The starting design was a helical minibinder of 90 residues, and it had no dependable position on its target, a peptidase C39-like domain-containing protein from Actinomycetes. All structures and binding outcomes described here came from computation, and none was measured.

Target sequence: MSIQWQDNGYTFYGKESLPLTARMQDPGSMECWAFCLGAVAGLPWSTVATHTALGDLTHGQNTANTNLLVERLNQLPGGPTLRLPARWYSPDWDGNKLRQMFPAAVAIDHHFVVALAIGKALGQPDAVRYWDPADAQIHTVTVDRFRQDFNPEFSVTRV

Starting design: SQELRDELARLKAQMKILRELFKALDNGAPVEELLALARRFGEVDPENADLARETYDALAAGKEPPKGKLSAAQNRARAAMHRVRRREDQ

The two are predicted to dock like this:
């Protein structure tokens, strides 16, 4: 597991890429939460969708609905242990904390993405590397721009 | 360039209106509020006029709005913002 690497003047903490099962969600699909939770949990998106049986929660991106999803996934015998929704980022987190908190399924404006890693560089704003199931591409932007454009609210991580 | 900044502003307004509409739907807002948001969505970008009309008509009839199409519009706006940001940085 890559826990840190250098790219474009940044030291990144987290992962460079997603598990092999990640794919672009169908256009108009509301399955982004299942893809992102599956990528973090190491489960196929269809397993996540089937096991949670909570219907379409992608539009109710509140903490309570996501708590229910996580609780149900944690009941899966032999499955992963996911942390309940929590703060997705702090500028004060060091490399050890960053490696614990990433990769993470991050709720943004009525969508989910996988935040893969945080980049740190002396004298520069932090960067976030993330994967968007809607276009199946990895993006890197400053955390400030990510906050401005997408309003990230919380994350789900794996123990 | 000014063209890129104008495009970014339109995309941000589009995403903001859709965020407000989804939040209002999730919170069970009065239909009058939902109709006003649907109208504003159509006004922000003419390319969304047909989807906005479809959304307005569904809400006025007490039916489920086309959430999949609205989510797709939000995803397209997000992808477009990434493209505009990359061009602006070059």
């Amino acid at each position: 597991m890559s826990i840190q690497w250098q790219d474009n003047g940044y030291t990144f903490y987290g992962k460079e890429s997603l598990p092999l099962t990640a794919r672009m969600q169908d256009p108009g699909s509301m399955e982004c939460w299942a893809f992102c939770l599956g990528a973090v949990a190491g489960l196929p998106w269809s397993t996540v969708a089937t096991h949670t049986a909570l219907g379409d929660l992608t539009h109710g991106q509140n903490t309570a609905n996501t708590n229910l999803l996580v609780e149900r996934l944690n009941q899966l015998p032999g499955g992963p242990t996911l942390r309940l929704p929590a703060r997705w980022y702090s500028p004060d987190w060091d490399g050890n904390k960053l490696r614990q908190m990433f990769p993470a399924a991050v709720a943004i404006d009525h969508h989910f993405v996988v935040a893969l890693a945080i980049g740190k560089a002396l004298g520069q704003p932090d960067a976030v590397r993330y994967w968007d199931p809607a276009d199946a591409q990895i993006h890197t932007v400053t955390v400030d721009r990510f906050r401005q454009d997408f309003n990230p609210e919380f994350s789900v991580t794996r123990v | 360039s000014q063209e890129l900044r104008d495009e970014l502003a339109r995309l941000k307004a589009q995403m903001k209106i859709l965020r407000e509409l989804f939040k209002a739907l999730d919170n069970g807002a009065p239909v009058e509020e939902l109709l006003a948001l649907a109208r504003r969505f159509g006004e922000v970008d003419p390319e969304n006029a047909d989807l906005a009309r479809e959304t307005y008509d569904a809400l006025a009839a007490g039916k489920e709005p086309p959430k999949g199409k609205l989510s797709a519009a939000q995803n397209r706006a997000r992808a477009a913002m990434h493209r505009v940001r990359r061009r602006e940085d070059q």

Each mutant was built from the best design so far, called the reference, and compared with it. Mutations always refer to the binder.

The first mutant carried p.Met15Thr, in helix 1. In terms of predicted binding, it was a step backward from the reference. A long, flexible, nonpolar side chain had become a short, polar one, but neither design could be placed reliably on the target, so no contact explained the decline. Met15 was retained.

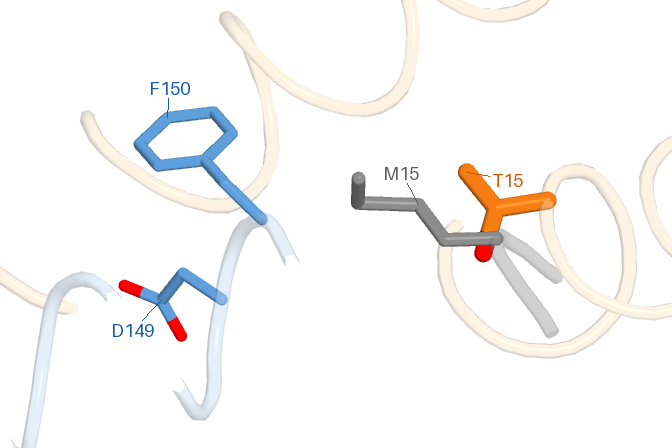
The p.Met15Thr mutation beside target Asp149 and Phe150, with the old side chain gray, the new one orange and target residues blue, as in all close-ups. Here and below, any dashes link polar atoms that lie close in one sampled model; the description keeps to bonds found in a majority of the models.

The bottom line on p.Arg85Met, in helix 4, was greatly improved predicted binding. The binder now had a defined position, in which Met85 rested against Arg145 on a target helix. The original arginine would probably have brought two positive charges together, whereas methionine could lie along the nonpolar stem of the target side chain without repulsion. This mutant became the reference.

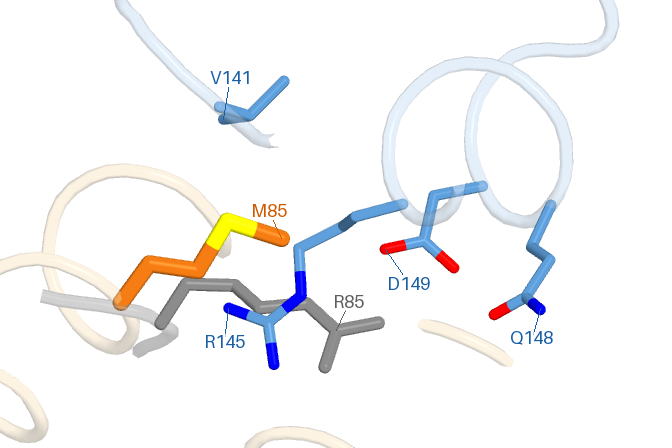
The p.Arg85Met mutation with target Val141, Arg145, Gln148 and Asp149.

Under p.Arg78Ile, also in helix 4, the computed affinity fell sharply. Arg78 had lain against target Ile108, His111 and Phe150, hydrogen-bonded to His111 and formed a salt bridge with Asp132. With isoleucine, the binder could no longer be positioned with confidence. The site apparently needed both parts of arginine, a long stem for packing and a charged tip for polar partners, and the mutation was discarded.

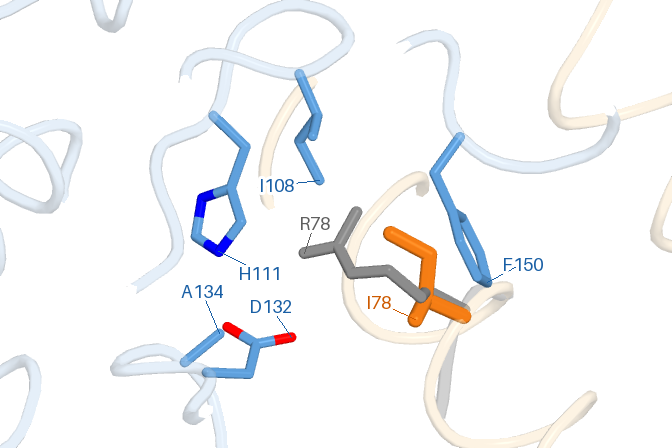
The p.Arg78Ile mutant laid onto the earlier design's pose, with target Ile108, His111, Asp132 and Phe150.

The pair p.Leu8Tyr and p.Asn75Val was predicted to leave the binder holding the target far less tightly. Leu8, in helix 1, had only grazed target Arg145, while Asn75, in helix 4, had sat against the loop residue Ala134. The mutant had no reliable placement. Either the bulkier tyrosine or the branched, nonpolar valine could have been responsible, and neither was kept.

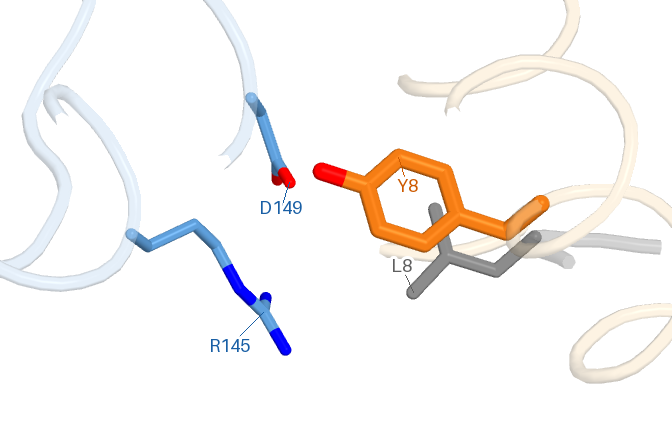
The p.Leu8Tyr mutation, laid onto the earlier design's pose, near target Arg145 and Asp149.

In terms of modelled binding, p.Gln74Arg was neither a gain nor a loss. Gln74, in helix 4, had touched target Asp109. The longer arginine hydrogen-bonded to the backbone of Asp109 and His110 and leaned on His110, while binder Lys12 lost its packing against target Asp149. Added hydrogen bonds need not pay, since polar groups must give up water to form them. The reference stayed as it was.

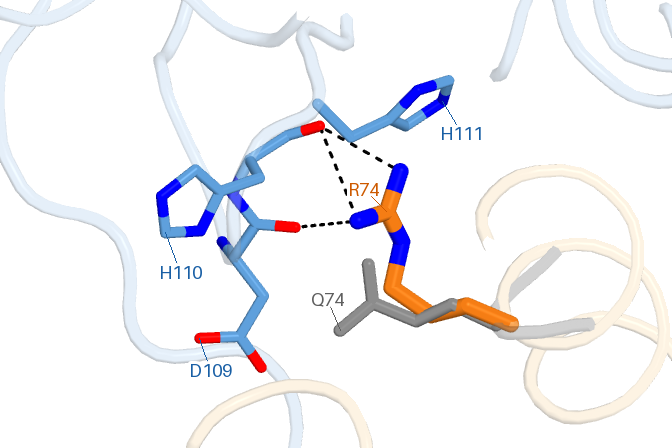
The p.Gln74Arg mutation with target Asp109, His110 and His111.

For p.Lys12Arg together with p.Ala72Leu, the bottom line was improved predicted binding. In helix 1, Arg12 did what lysine had done, packing and forming a salt bridge with target Asp149 while lying near the like charge of Arg145. In helix 4, Ala72 had just brushed target Gly28, whereas Leu72 reached the nonpolar ring of Pro27. Elsewhere, binder Arg19 lost contact with target Asn151, and binder Asp26 lost a hydrogen bond to target His110. The new hydrophobic contact was a plausible source of the gain, but neither mutation was tested alone. Both entered the reference.

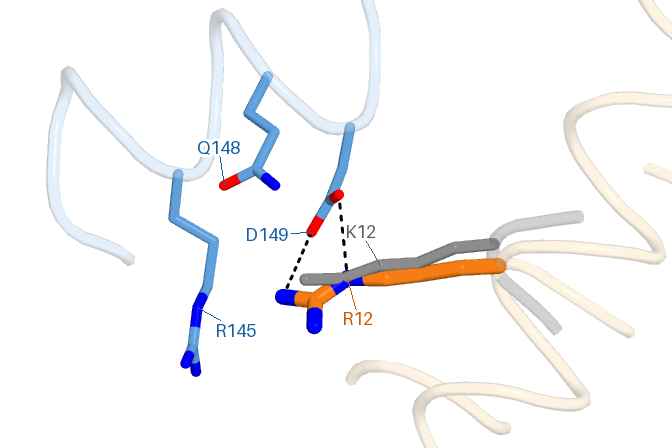
The p.Lys12Arg mutation with target Arg145, Gln148 and Asp149.

Under p.Lys23Gln, in helix 1, the predicted affinity hardly moved. Lysine had made glancing contact with target His110. The neutral glutamine settled against it more fully, and binder Asp26 regained its hydrogen bond to that histidine. These contacts seemed to count for little, and the mutation was not adopted.

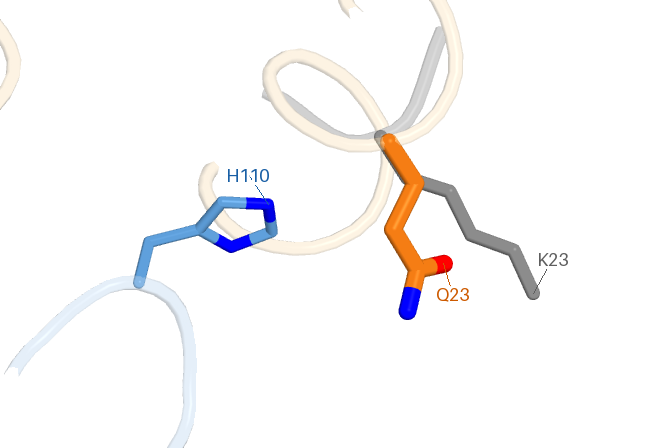
The p.Lys23Gln mutation beside target His110.

Combining p.Arg78Tyr with p.Glu88Asp, both in helix 4, was expected to leave the binder attached much less tightly. Arg78 had engaged target His111, Phe150 and Asp132, and Glu88 had formed a salt bridge with target Arg145. The mutant's position was uncertain. Tyrosine had no positive charge to offer Asp132, and aspartate, one carbon shorter than glutamate, may have fallen short of Arg145. Their effects could not be separated, and both were dropped.

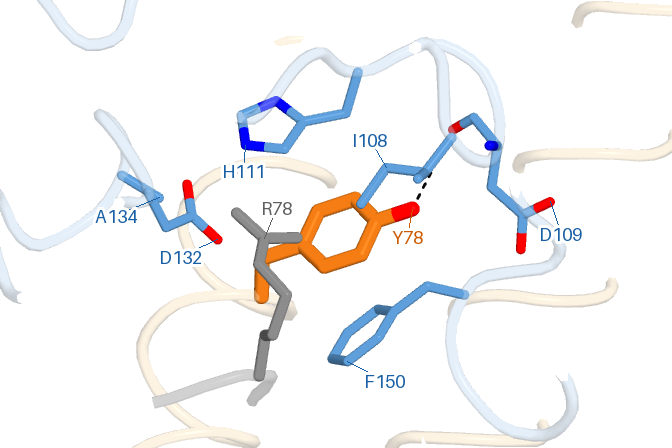
The p.Arg78Tyr mutation with target Ile108, His111, Asp132 and Phe150.

In terms of computed binding, p.Asn75Phe was a long step backward. Asparagine had fitted against target Ala134, and with phenylalanine the binder lost its defined position. The ring may have been too large, but the earlier valine mutant had also fared badly, albeit with a second mutation. A preference for a compact polar residue beside this loop would fit both results. Asn75 stayed.

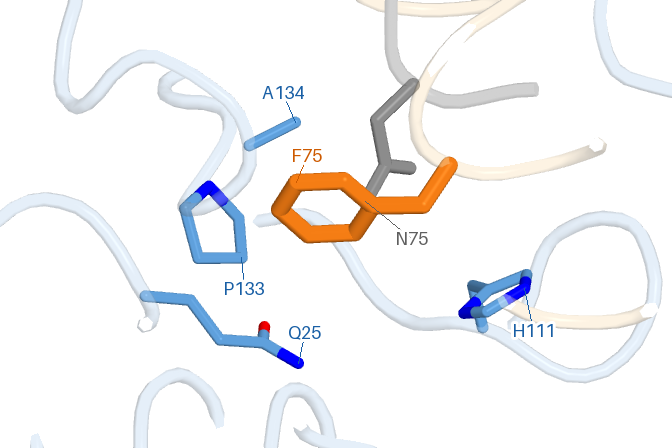
The p.Asn75Phe mutation with target Gln25, His111, Pro133 and Ala134.

The bottom line on p.Arg19Asn with p.Arg78Trp was much poorer predicted binding. Arg19, in helix 1, had rested on target Asp109 and formed a salt bridge with it, while Arg78 had paired with target Asp132. The mutant lacked both positive charges and had no trustworthy placement. Although the blame could not be divided, the result agreed with the earlier indication that nonpolar bulk did not substitute for arginine at position 78. Neither mutation was carried forward.

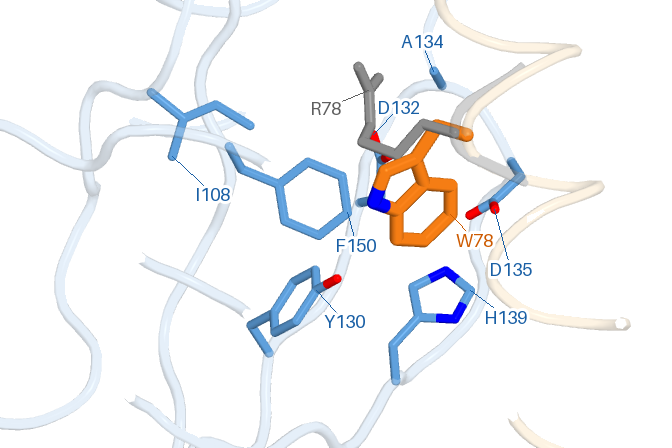
The p.Arg78Trp mutation, laid onto the earlier design's pose, with target Ile108, Tyr130, Asp132, His139 and Phe150.

Under p.Lys67Tyr and p.Gly68Asp, neighbors in helix 4, the modelled affinity stayed about level. Lys67 had lain against target Met30, whereas tyrosine met His59 instead. Gly68 had skimmed target Gly28 and Met30, and aspartate skimmed only Gly28. Farther along the helix, binder Met85 picked up contact with target Asp149. This end of the interface appeared tolerant of change, and the reference was retained.

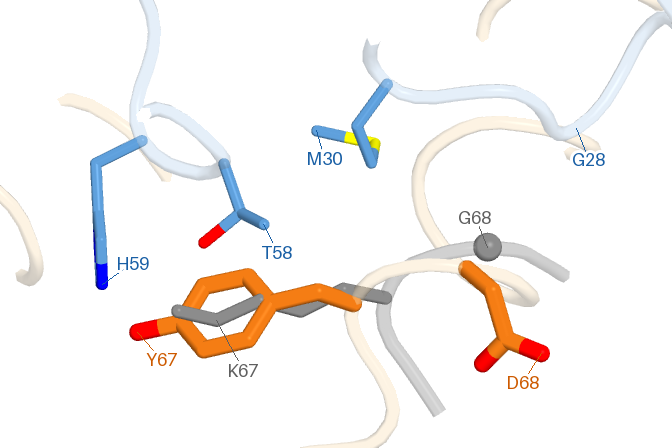
The p.Lys67Tyr and p.Gly68Asp mutations with target Gly28, Met30, Thr58 and His59.

The double mutant with p.Arg19Lys and p.Glu88Lys was predicted to bind the target far less tightly. Arg19 and Glu88 had formed salt bridges with target Asp109 and Arg145, respectively, and the mutant could not be located reliably on the target. Lysine preserved the charge at position 19 but reversed it at position 88, next to a target arginine. That reversal was the likelier cause, though a specific need for Arg19 could not be excluded. Both mutations were rejected.

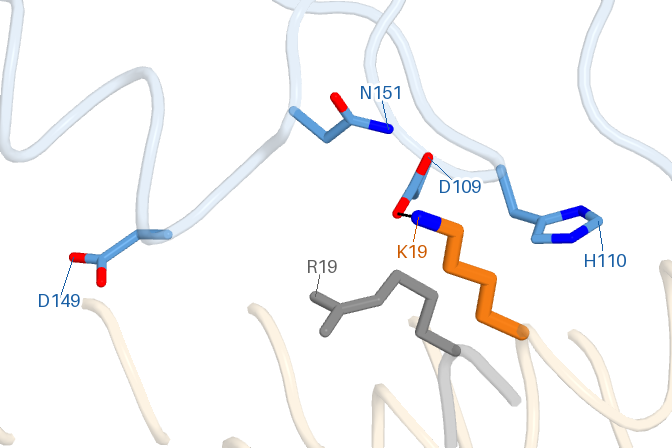
The p.Arg19Lys mutation with target Asp109, His110, Asp149 and Asn151.

In terms of predicted binding, p.Met85Trp was a large improvement over the reference. Methionine had contacted only target Arg145, but tryptophan spread across Val141, Arg145, Asp149 and Phe150. Binder Asp89 also gained a salt bridge with Arg145, and binder Arg12 no longer lay close to that positive charge, although binder His82 lost contact with Phe150. The progression from arginine through methionine to tryptophan suggested a site that rewarded a broad, uncharged surface, and an indole ring is well suited to lying against arginine. This mutant became the reference.

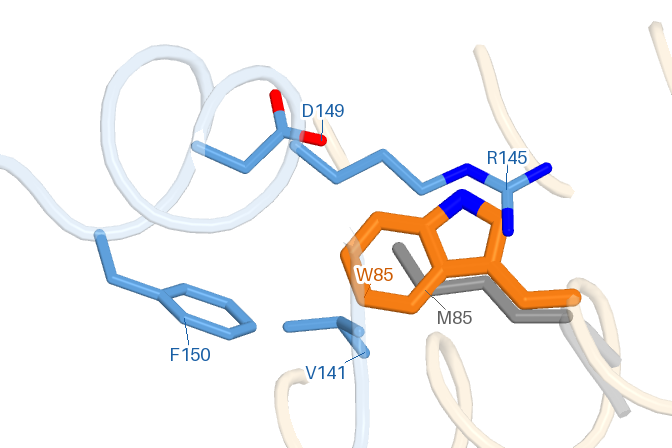
The p.Met85Trp mutation with target Val141, Arg145, Asp149 and Phe150.

For p.Arg12Glu, the bottom line was far poorer computed binding. Arg12 had contacted target Asp149 and formed a salt bridge with it, and the glutamate mutant had no dependable position. Lysine and arginine had both supported that bridge, so the likely explanation was that attraction to Asp149 had turned into repulsion. Arg12 was kept.

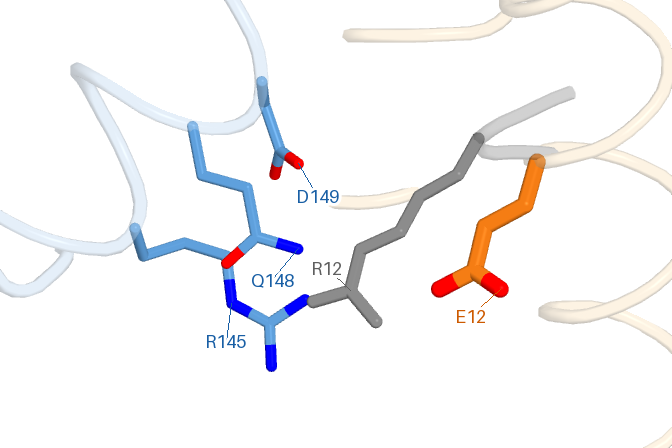
The p.Arg12Glu mutation with target Arg145, Gln148 and Asp149.

Under p.Gly68Ser, the predicted affinity was essentially unchanged. Glycine had made only faint contact with target Gly28 and Met30. Serine nestled against Gly28 and hydrogen-bonded to its backbone, but, as the aspartate mutant had suggested, little seemed to depend on this position. The mutation was not adopted.

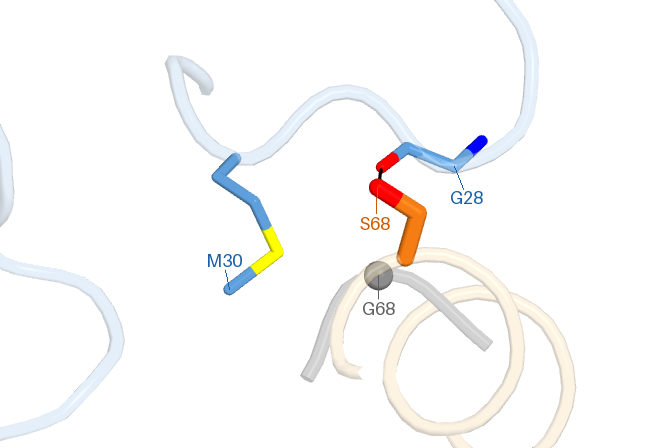
The p.Gly68Ser mutation with target Gly28 and Met30.

The best design overall therefore differed from the start by p.Lys12Arg, p.Ala72Leu and p.Arg85Trp, the last reached by way of methionine. It was predicted to bind far better than the starting design, through a confidently modelled interface formed by helices 1 and 4.

Final design: SQELRDELARLRAQMKILRELFKALDNGAPVEELLALARRFGEVDPENADLARETYDALAAGKEPPKGKLSLAQNRARAAMHRVWRREDQ

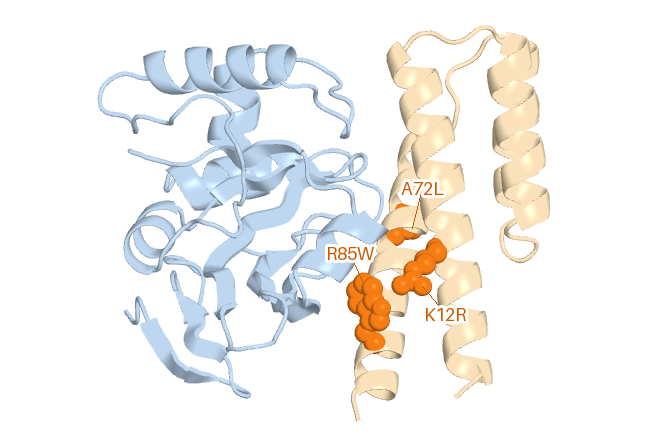
The whole final complex, with the target pale blue, the binder pale orange and side chains that differ from the start shown as orange spheres.

For this target, the predictions favored a large, uncharged side chain at binder position 85, with tryptophan the best of those tried, covering target Val141, Arg145, Asp149 and Phe150. They also favored arginine at position 78, bridging to target Asp132 and hydrogen-bonding to His111, and a positive charge at position 12, facing target Asp149. Arg19 opposite target Asp109, and Glu88 and Asp89 opposite target Arg145, completed the charge pairing, although none of these was tested alone.

Packing in the favored design came from binder Asn75 against target Ala134, Leu72 against Pro27 and Met15 against Phe150. Binder Phe22, Ser71, Met81 and His82 also touched the target but were never varied. Extra contacts from positions 23, 67, 68 and 74 brought no predicted gain. The predictions argued against placing like charges face to face, replacing Arg78 with a nonpolar or aromatic residue, and putting a bulky hydrophobic side chain at position 75.